# Side-chain changes in a minibinder against louse thioredoxin domain-containing protein 17

The binder covers a surface in the C-terminal part of thioredoxin domain-containing protein 17 from lice (Phthiraptera). This surface combines loops with neighboring helical segments and mixes acidic, basic and nonpolar side chains. The 80-residue binder faces it mainly with its second and third helices. All structures and effects on binding described here come from calculation, and none has been measured.

Target sequence: MVTEVHVDGYDALNELLHSLNPETKLVLYFAGQVNDKGENWCPDCQAAEPIVKEVLEECSKKNFTFIHVSVGSREEWKDPNCKFRTDERFKLTSVPTLIKFHSVERLNDIECQDKENIRMLFEDL

Starting binder sequence: NDADDADDVGLNDEEIVEMVRRMFKTFLTDASIVAPLAVKEGLQAGLSPEEIVAQTQKDLRELARLFKKRLAHKIRRARQ

This is the structural model for those sequences.
Amino acid sequence: MVTEVHVDGYDALNELLHSLNPETKLVLYFAGQVNDKGENWCPDCQAAEPIVKEVLEECSKKNFTFIHVSVGSREEWKDPNCKFRTDERFKLTSVPTLIKFHSVERLNDIECQDKENIRMLFEDL
Amino acid sequence: NDADDADDVGLNDEEIVEMVRRMFKTFLTDASIVAPLAVKEGLQAGLSPEEIVAQTQKDLRELARLFKKRLAHKIRRARQ
Repeated sequence: MVTEVHVDGYDALNELLHSLNPETKLVLYFAGQVNDKGENWCPDCQAAEPIVKEVLEECSKKNFTFIHVSVGSREEWKDPNCKFRTDERFKLTSVPTLIKFHSVERLNDIECQDKENIRMLFEDL
Repeated sequence: NDADDADDVGLNDEEIVEMVRRMFKTFLTDASIVAPLAVKEGLQAGLSPEEIVAQTQKDLRELARLFKKRLAHKIRRARQ
């Protein structure tokens, strides 16, 4: 069973990561903020969302935590001092980004839109 | 910004080489994040220089293994 969690912003992500059991298998999905109508300011996030959701639904027998991280507004994301860009654990250059935490495995915005790339990311979880 | 699965199908040789060039640029970007992070974490954990080098090498080998899998997938798809 995959546990899905949503956090908004860098501080909330850090608090969650500090509270989790270090042995918890984690995937982080970084995406733009969604407005009240469910619209993401990021077109690549709009394209990737249904693909990521489809692959997550294929994972009913797997046991990991999937954390949906909002990086905030477009203005917050475009700030070069955005902590998601500067934090060495993340060093984001694009959204969406998938990171298998405690692994070298990550997918950039284009890679997140290929269903097989996401399946490969989840394969060993 | 268009990620249609059909975009990488039926590519000629020149198009395949350019696809691989773009994939390799992404690999280099990933390595530029992975290797310094491995070193930083090793330093914070108090690892010896030899242990830090070994861990960094292990992480880069895994990244290369993953690149190989993605490359195989993309070439197979491009030839469909």

Every change is made in the binder, and each variant is built on and compared with the best design so far. Residues cited with numbers up to 80 are the binder's, and those with higher numbers are the target's.

## A3K and R70L

Together, A3K and R70L are predicted to strengthen binding. R70, on helix 3, forms a salt bridge with target E111 and a hydrogen bond to the R106 backbone. L70 gives up both and packs against L107 and N117, which suggests that nonpolar contact suits this spot. Binder D30 also loses its proximity to the like-charged E111, and I33 loses contact with R106. Position 3, in a loop, has no stable target contact either way, so R70L is the likelier cause, though it is not tested alone. Both changes are carried forward.

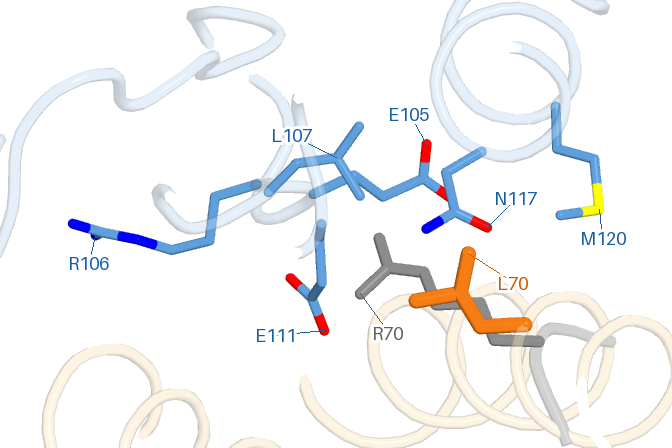
R70L is shown near target R106, L107, E111 and N117, with the old side chain gray, the new one orange and target residues blue. In every panel, a dashed line is a polar contact in that particular model; the text counts only contacts that most of the models share.

## I33F

I33F is expected to hurt. On helix 2, both isoleucine and phenylalanine lie against target K91, so the larger ring finds no new partner. The contacts offer no further explanation, and I33 stays.

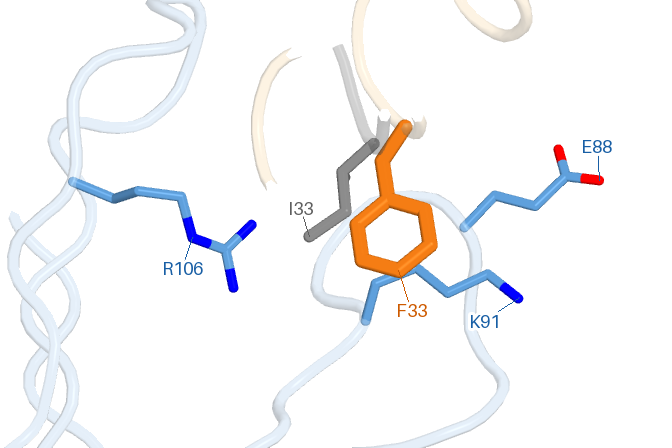
I33F is shown with target E88, K91 and R106.

## V34Y and H73Y

The calculation strongly disfavors V34Y with H73Y. On helix 2, Y34 keeps valine's contact with target V104 and adds packing and a hydrogen bond to R106. On helix 3, Y73 reproduces histidine's hydrogen bond to D114 and its packing against D114, E116 and M120. These contacts do not account for the loss, which cannot be assigned to either tyrosine. The pair is dropped.

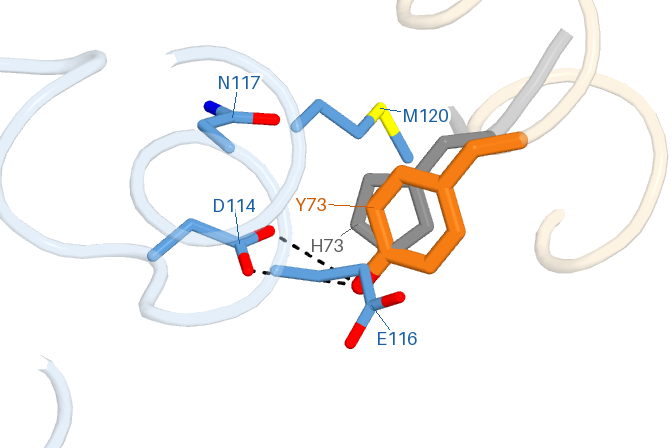
H73Y is shown with target D114, E116, N117 and M120.

## L37F and D59E

L37F with D59E leaves predicted binding about the same. F37, on helix 2, extends leucine's contact with target E88 to R89, while position 59, on helix 3, rests against V104 with either acid. The extra bulk brings no net advantage, and neither change is kept.

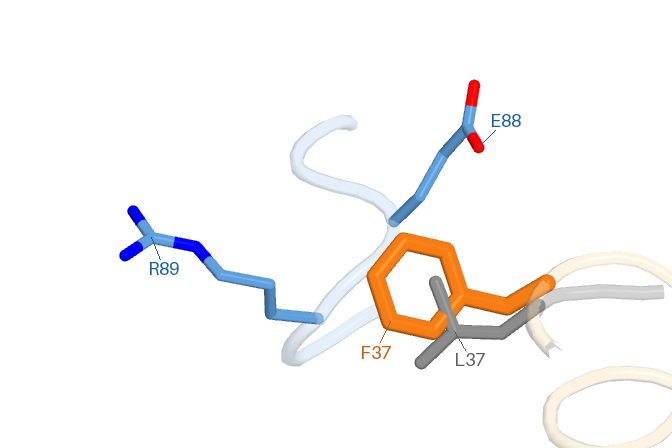
L37F is shown with target E88 and R89.

## K40A

K40A is predicted to weaken binding. K40, on helix 2, packs against target E88 and forms a salt bridge with it, whereas alanine is uncharged and hardly reaches it. A new salt bridge between binder R65 and target E105 apparently fails to compensate. K40 is retained.

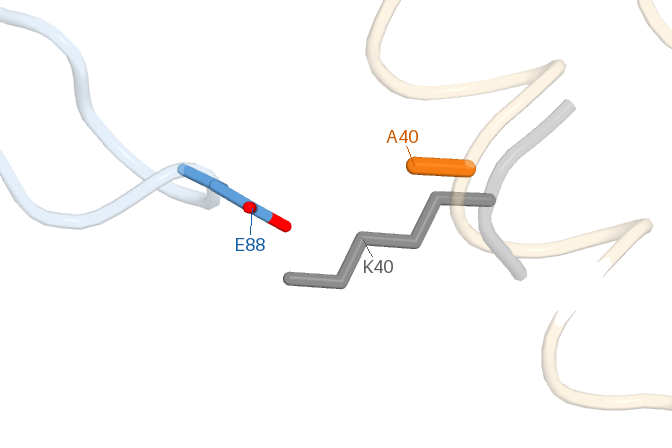
K40A is shown beside target E88.

## K40I

K40I scores far below the best design so far and is discarded. Isoleucine preserves the packing against target E88 but cannot pair with its carboxylate. Both replacements thus point to the value of lysine's charge, although the contacts leave open why isoleucine costs more than alanine.

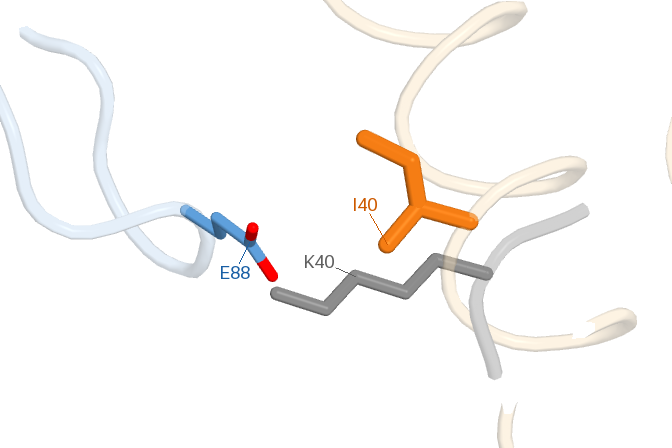
K40I is shown beside target E88.

## D30N and I33F

The calculation favors D30N combined with I33F. Both lie on helix 2. N30 packs against target R106 as aspartate does, and F33 now reaches R106 as well as K91. Elsewhere, binder L66 gains contact with L121, and K40 loses its packing against E88.

Because I33F alone is disfavored, the gain depends on D30N, either in itself or through cooperation with the ring. Removing the charge at position 30 may let the neighboring phenylalanine settle against R106. Both changes are carried forward.

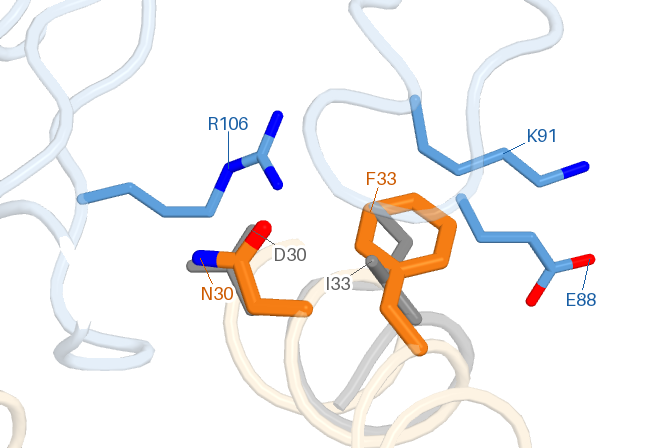
D30N and I33F are shown with target E88, K91 and R106.

## L66I and L70R

L66I with L70R is expected to hurt greatly. The two leucines form adjacent turns of helix 3, with L66 against target E105 and L121, and L70 against L107 and N117. The variant has no reliably predicted placement on the target, so its contacts cannot be interpreted. Both leucines stay.

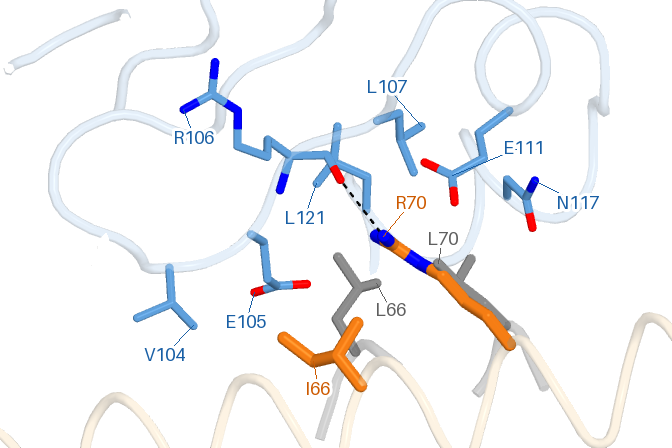
L66I and L70R are shown with target E105, R106, L107, N117 and L121.

## L70R

L70R alone is also predicted to weaken binding sharply, again leaving the placement uncertain. It is therefore enough to produce a loss like the preceding one, and the effect of L66I remains unknown. A charged group plausibly fits poorly where leucine meets target L107. The starting design does accommodate R70, so the severity probably depends on the other changes made since. L70 is retained.

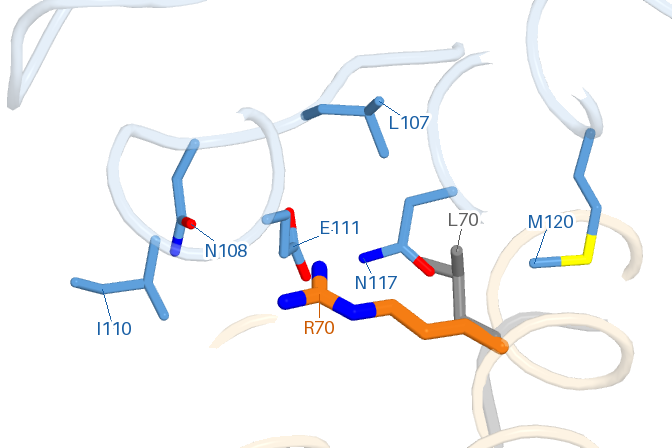
L70R is shown near target L107, E111 and N117, with the variant laid onto the earlier design's pose.

## L70A and R77H

The pair L70A and R77H scores far below the best design so far. No dependable arrangement of the complex emerges. Alanine is probably too short to replace leucine against target L107 and N117, while R77, farther along helix 3, only grazes D114 beforehand. Position 70 is the likelier source of the loss, but the effects are not separated. Neither change is kept.

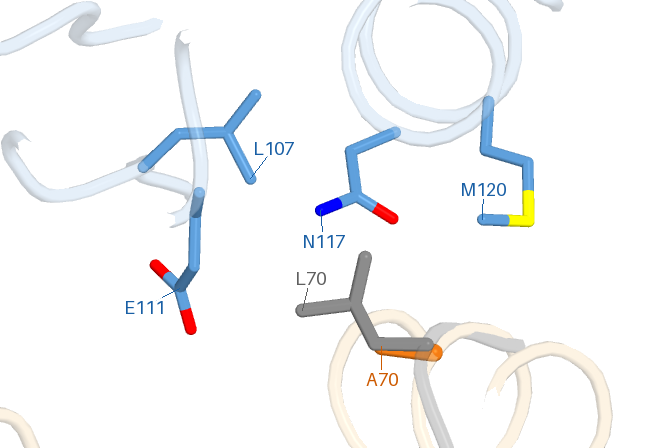
L70A is shown near target L107, N117 and M120, with the variant superposed on the earlier design's pose.

## F33E and D59E

F33E with D59E is strongly disfavored by the calculation. E33 still touches target K91 but loses the ring's contact with R106 and forms no salt bridge with either basic residue. E59 stays against V104. Binder E62 now lies against the like-charged E105, while R65 gains a salt bridge with D124. Lost packing and charge repulsion may both contribute, and the pair is dropped.

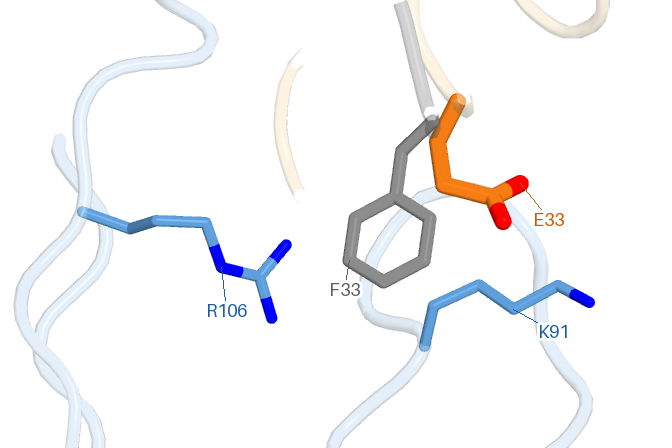
F33E is shown with target K91 and R106.

## D5S

Predicted binding is essentially unchanged by D5S. Neither aspartate nor serine at this helix 1 position makes a lasting target contact, which fits the neutral outcome. D5 stays.

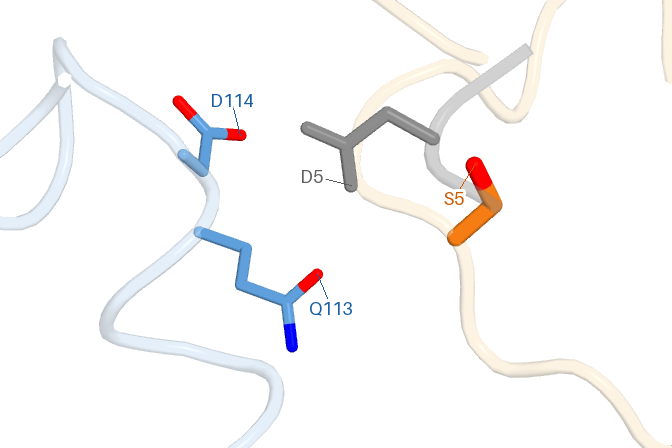
D5S is shown with target Q113 and D114.

## L70M

L70M scores about level with the best design so far. Methionine keeps the packing against target L107 and N117 and also reaches E111. Among other shifts, binder E62 gains a hydrogen bond to S103 but approaches the like-charged E105. Position 70 appears to accept another sizeable nonpolar side chain, but with no clear gain, leucine remains.

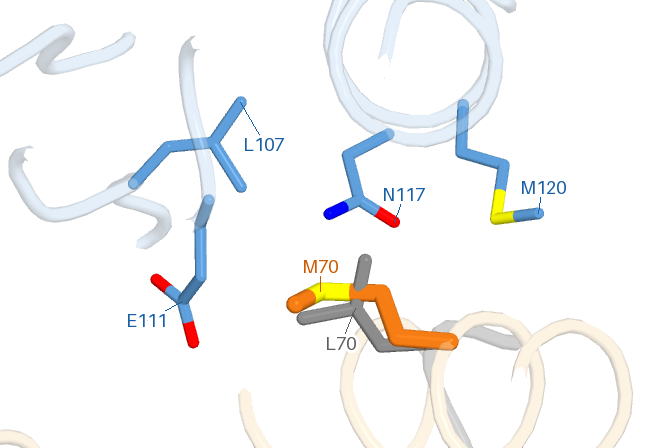
L70M is shown with target L107, E111, N117 and M120.

## K3V and L66M

A large loss of binding is predicted for K3V with L66M. K3 only brushes target I110, and valine has no persistent contact. M66 keeps leucine's contacts with E105 and L121 and adds M120. The contacts do not explain the loss, and neither change can be singled out. Both are discarded.

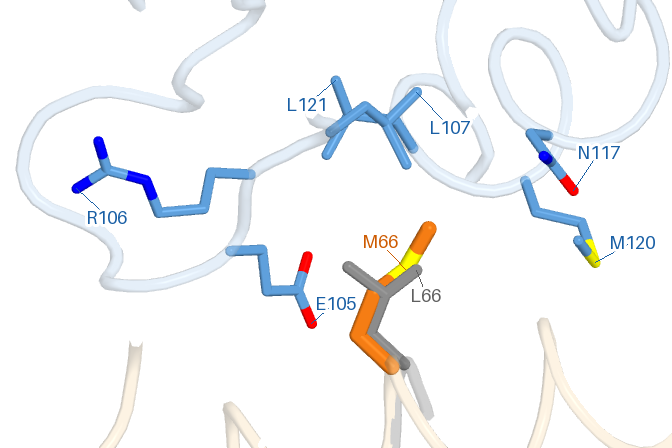
L66M is shown with target E105, M120 and L121.

## P36H and K69F

P36H with K69F is expected to hurt severely. P36, on helix 2, has only marginal contact with target E88, whereas K69, on helix 3, packs against M120 and forms a salt bridge with E123. The variant cannot be placed with confidence. Phenylalanine cannot supply that salt bridge, but replacing a proline may also alter helix 2. Neither change is kept.

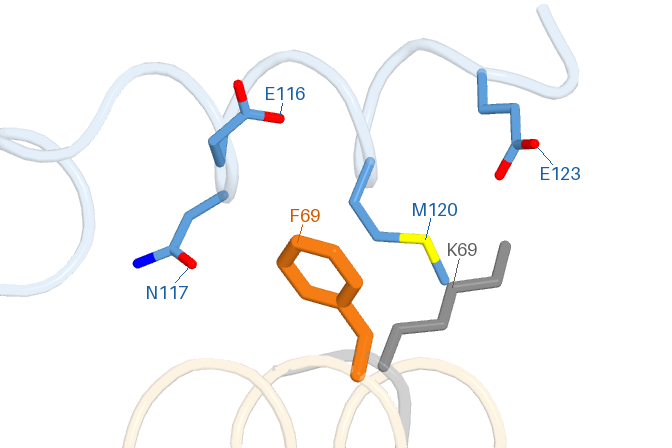
K69F is shown with target E116, M120 and E123.

## K74Y

K74Y is predicted to weaken binding greatly. K74, on helix 3, only skims target D114 in the best design so far, although the two form a salt bridge in the starting design. Tyrosine makes no stable target contact. Binder R77 pairs with D114 instead, M19 and R22 meet I110, and L66 loses L121. Losing a positive charge near D114 and shifting the interface may both matter, but the size of the effect is not well explained. K74 stays.

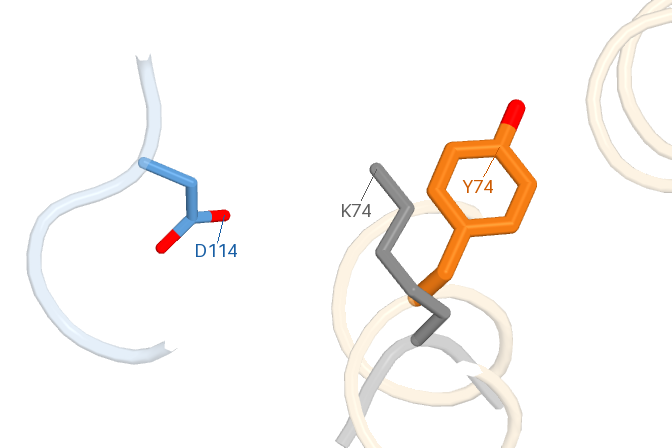
K74Y is shown with target D114.

## F33I and K69Y

The calculation strongly disfavors F33I with K69Y. I33 keeps target K91 but loses R106, and Y69 keeps M120 but loses the salt bridge with E123. Binder K74 gains a salt bridge with D114, while L66 loses its packing against L121 and H73 its packing against D114. Either change could be responsible, though this result again associates an aromatic residue at position 69 with a large predicted loss. The pair is dropped.

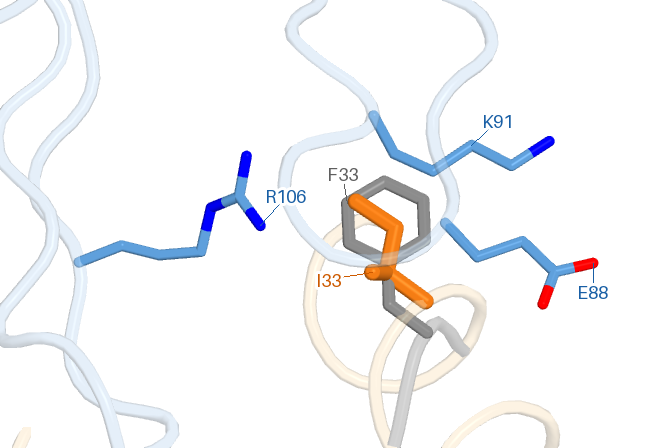
F33I is shown with target E88, K91 and R106.

## L66W

L66W scores above the best design so far. Tryptophan keeps leucine's contacts with target E105 and L121, adds L107 and M120, and forms a hydrogen bond to the R106 backbone. Elsewhere, binder F33 trades R106 for T93, K40 regains its packing against E88, and K69 loses contact with M120.

The broad indole ring appears to span the nonpolar patch while its NH donates the hydrogen bond. Reaching M120 is unlikely to be the whole explanation, since M66 does so in a disfavored variant. L66W is kept.

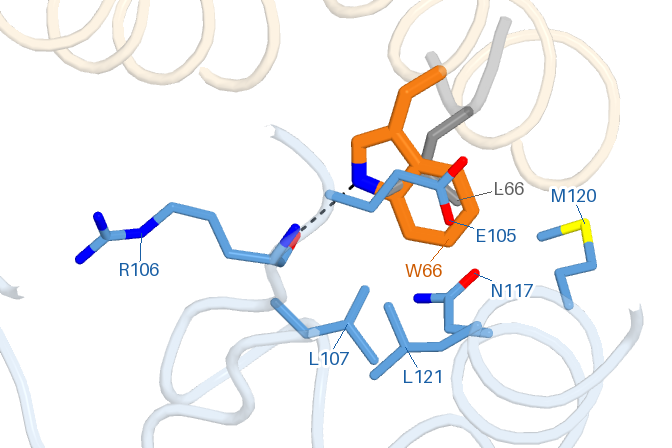
L66W is shown with target E105, R106, L107, M120 and L121.

## The final design

The best design overall carries A3K, D30N, I33F, L66W and R70L. It is predicted to bind far more strongly than the starting design, and its interface is modelled with confidence.

Final binder sequence: NDKDDADDVGLNDEEIVEMVRRMFKTFLTNASFVAPLAVKEGLQAGLSPEEIVAQTQKDLRELARWFKKLLAHKIRRARQ

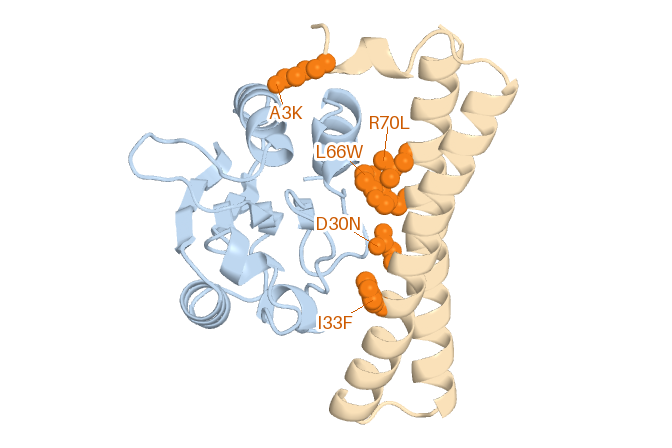
The final complex is shown with the target pale blue, the binder pale orange and the side chains that differ from the start as orange spheres.

## What the target wants from a binder

The predictions favor a nonpolar center on binder helix 3. Tryptophan at position 66 covers target L107, M120 and L121 and hydrogen-bonds to the R106 backbone. Position 70 suits leucine or methionine against L107 and N117.

Around this center, they favor lysines facing target acids: K40 with E88, K69 with E123 and K74 with D114. Single changes support keeping K40 and K74, whereas the evidence for K69 comes from paired changes.

On helix 2, the preferred combination is neutral N30 against R106 with aromatic F33 against K91 and T93. Binder V34, D59 and L63 surround target V104, L37 meets E88, T26 hydrogen-bonds to N108, and H73 hydrogen-bonds to D114 while packing against E116 and M120. These contacts complete the modelled interface, though their individual value is untested.

The calculations argue against replacing those lysines with uncharged residues, returning arginine to position 70, or introducing F33 while D30 remains. Alanine at 70, glutamate at 33 and tyrosines at 34 and 73 also warrant caution, although they appear only in paired changes. Extra contacts alone are a poor guide, since several variants gain them with no improvement in predicted binding.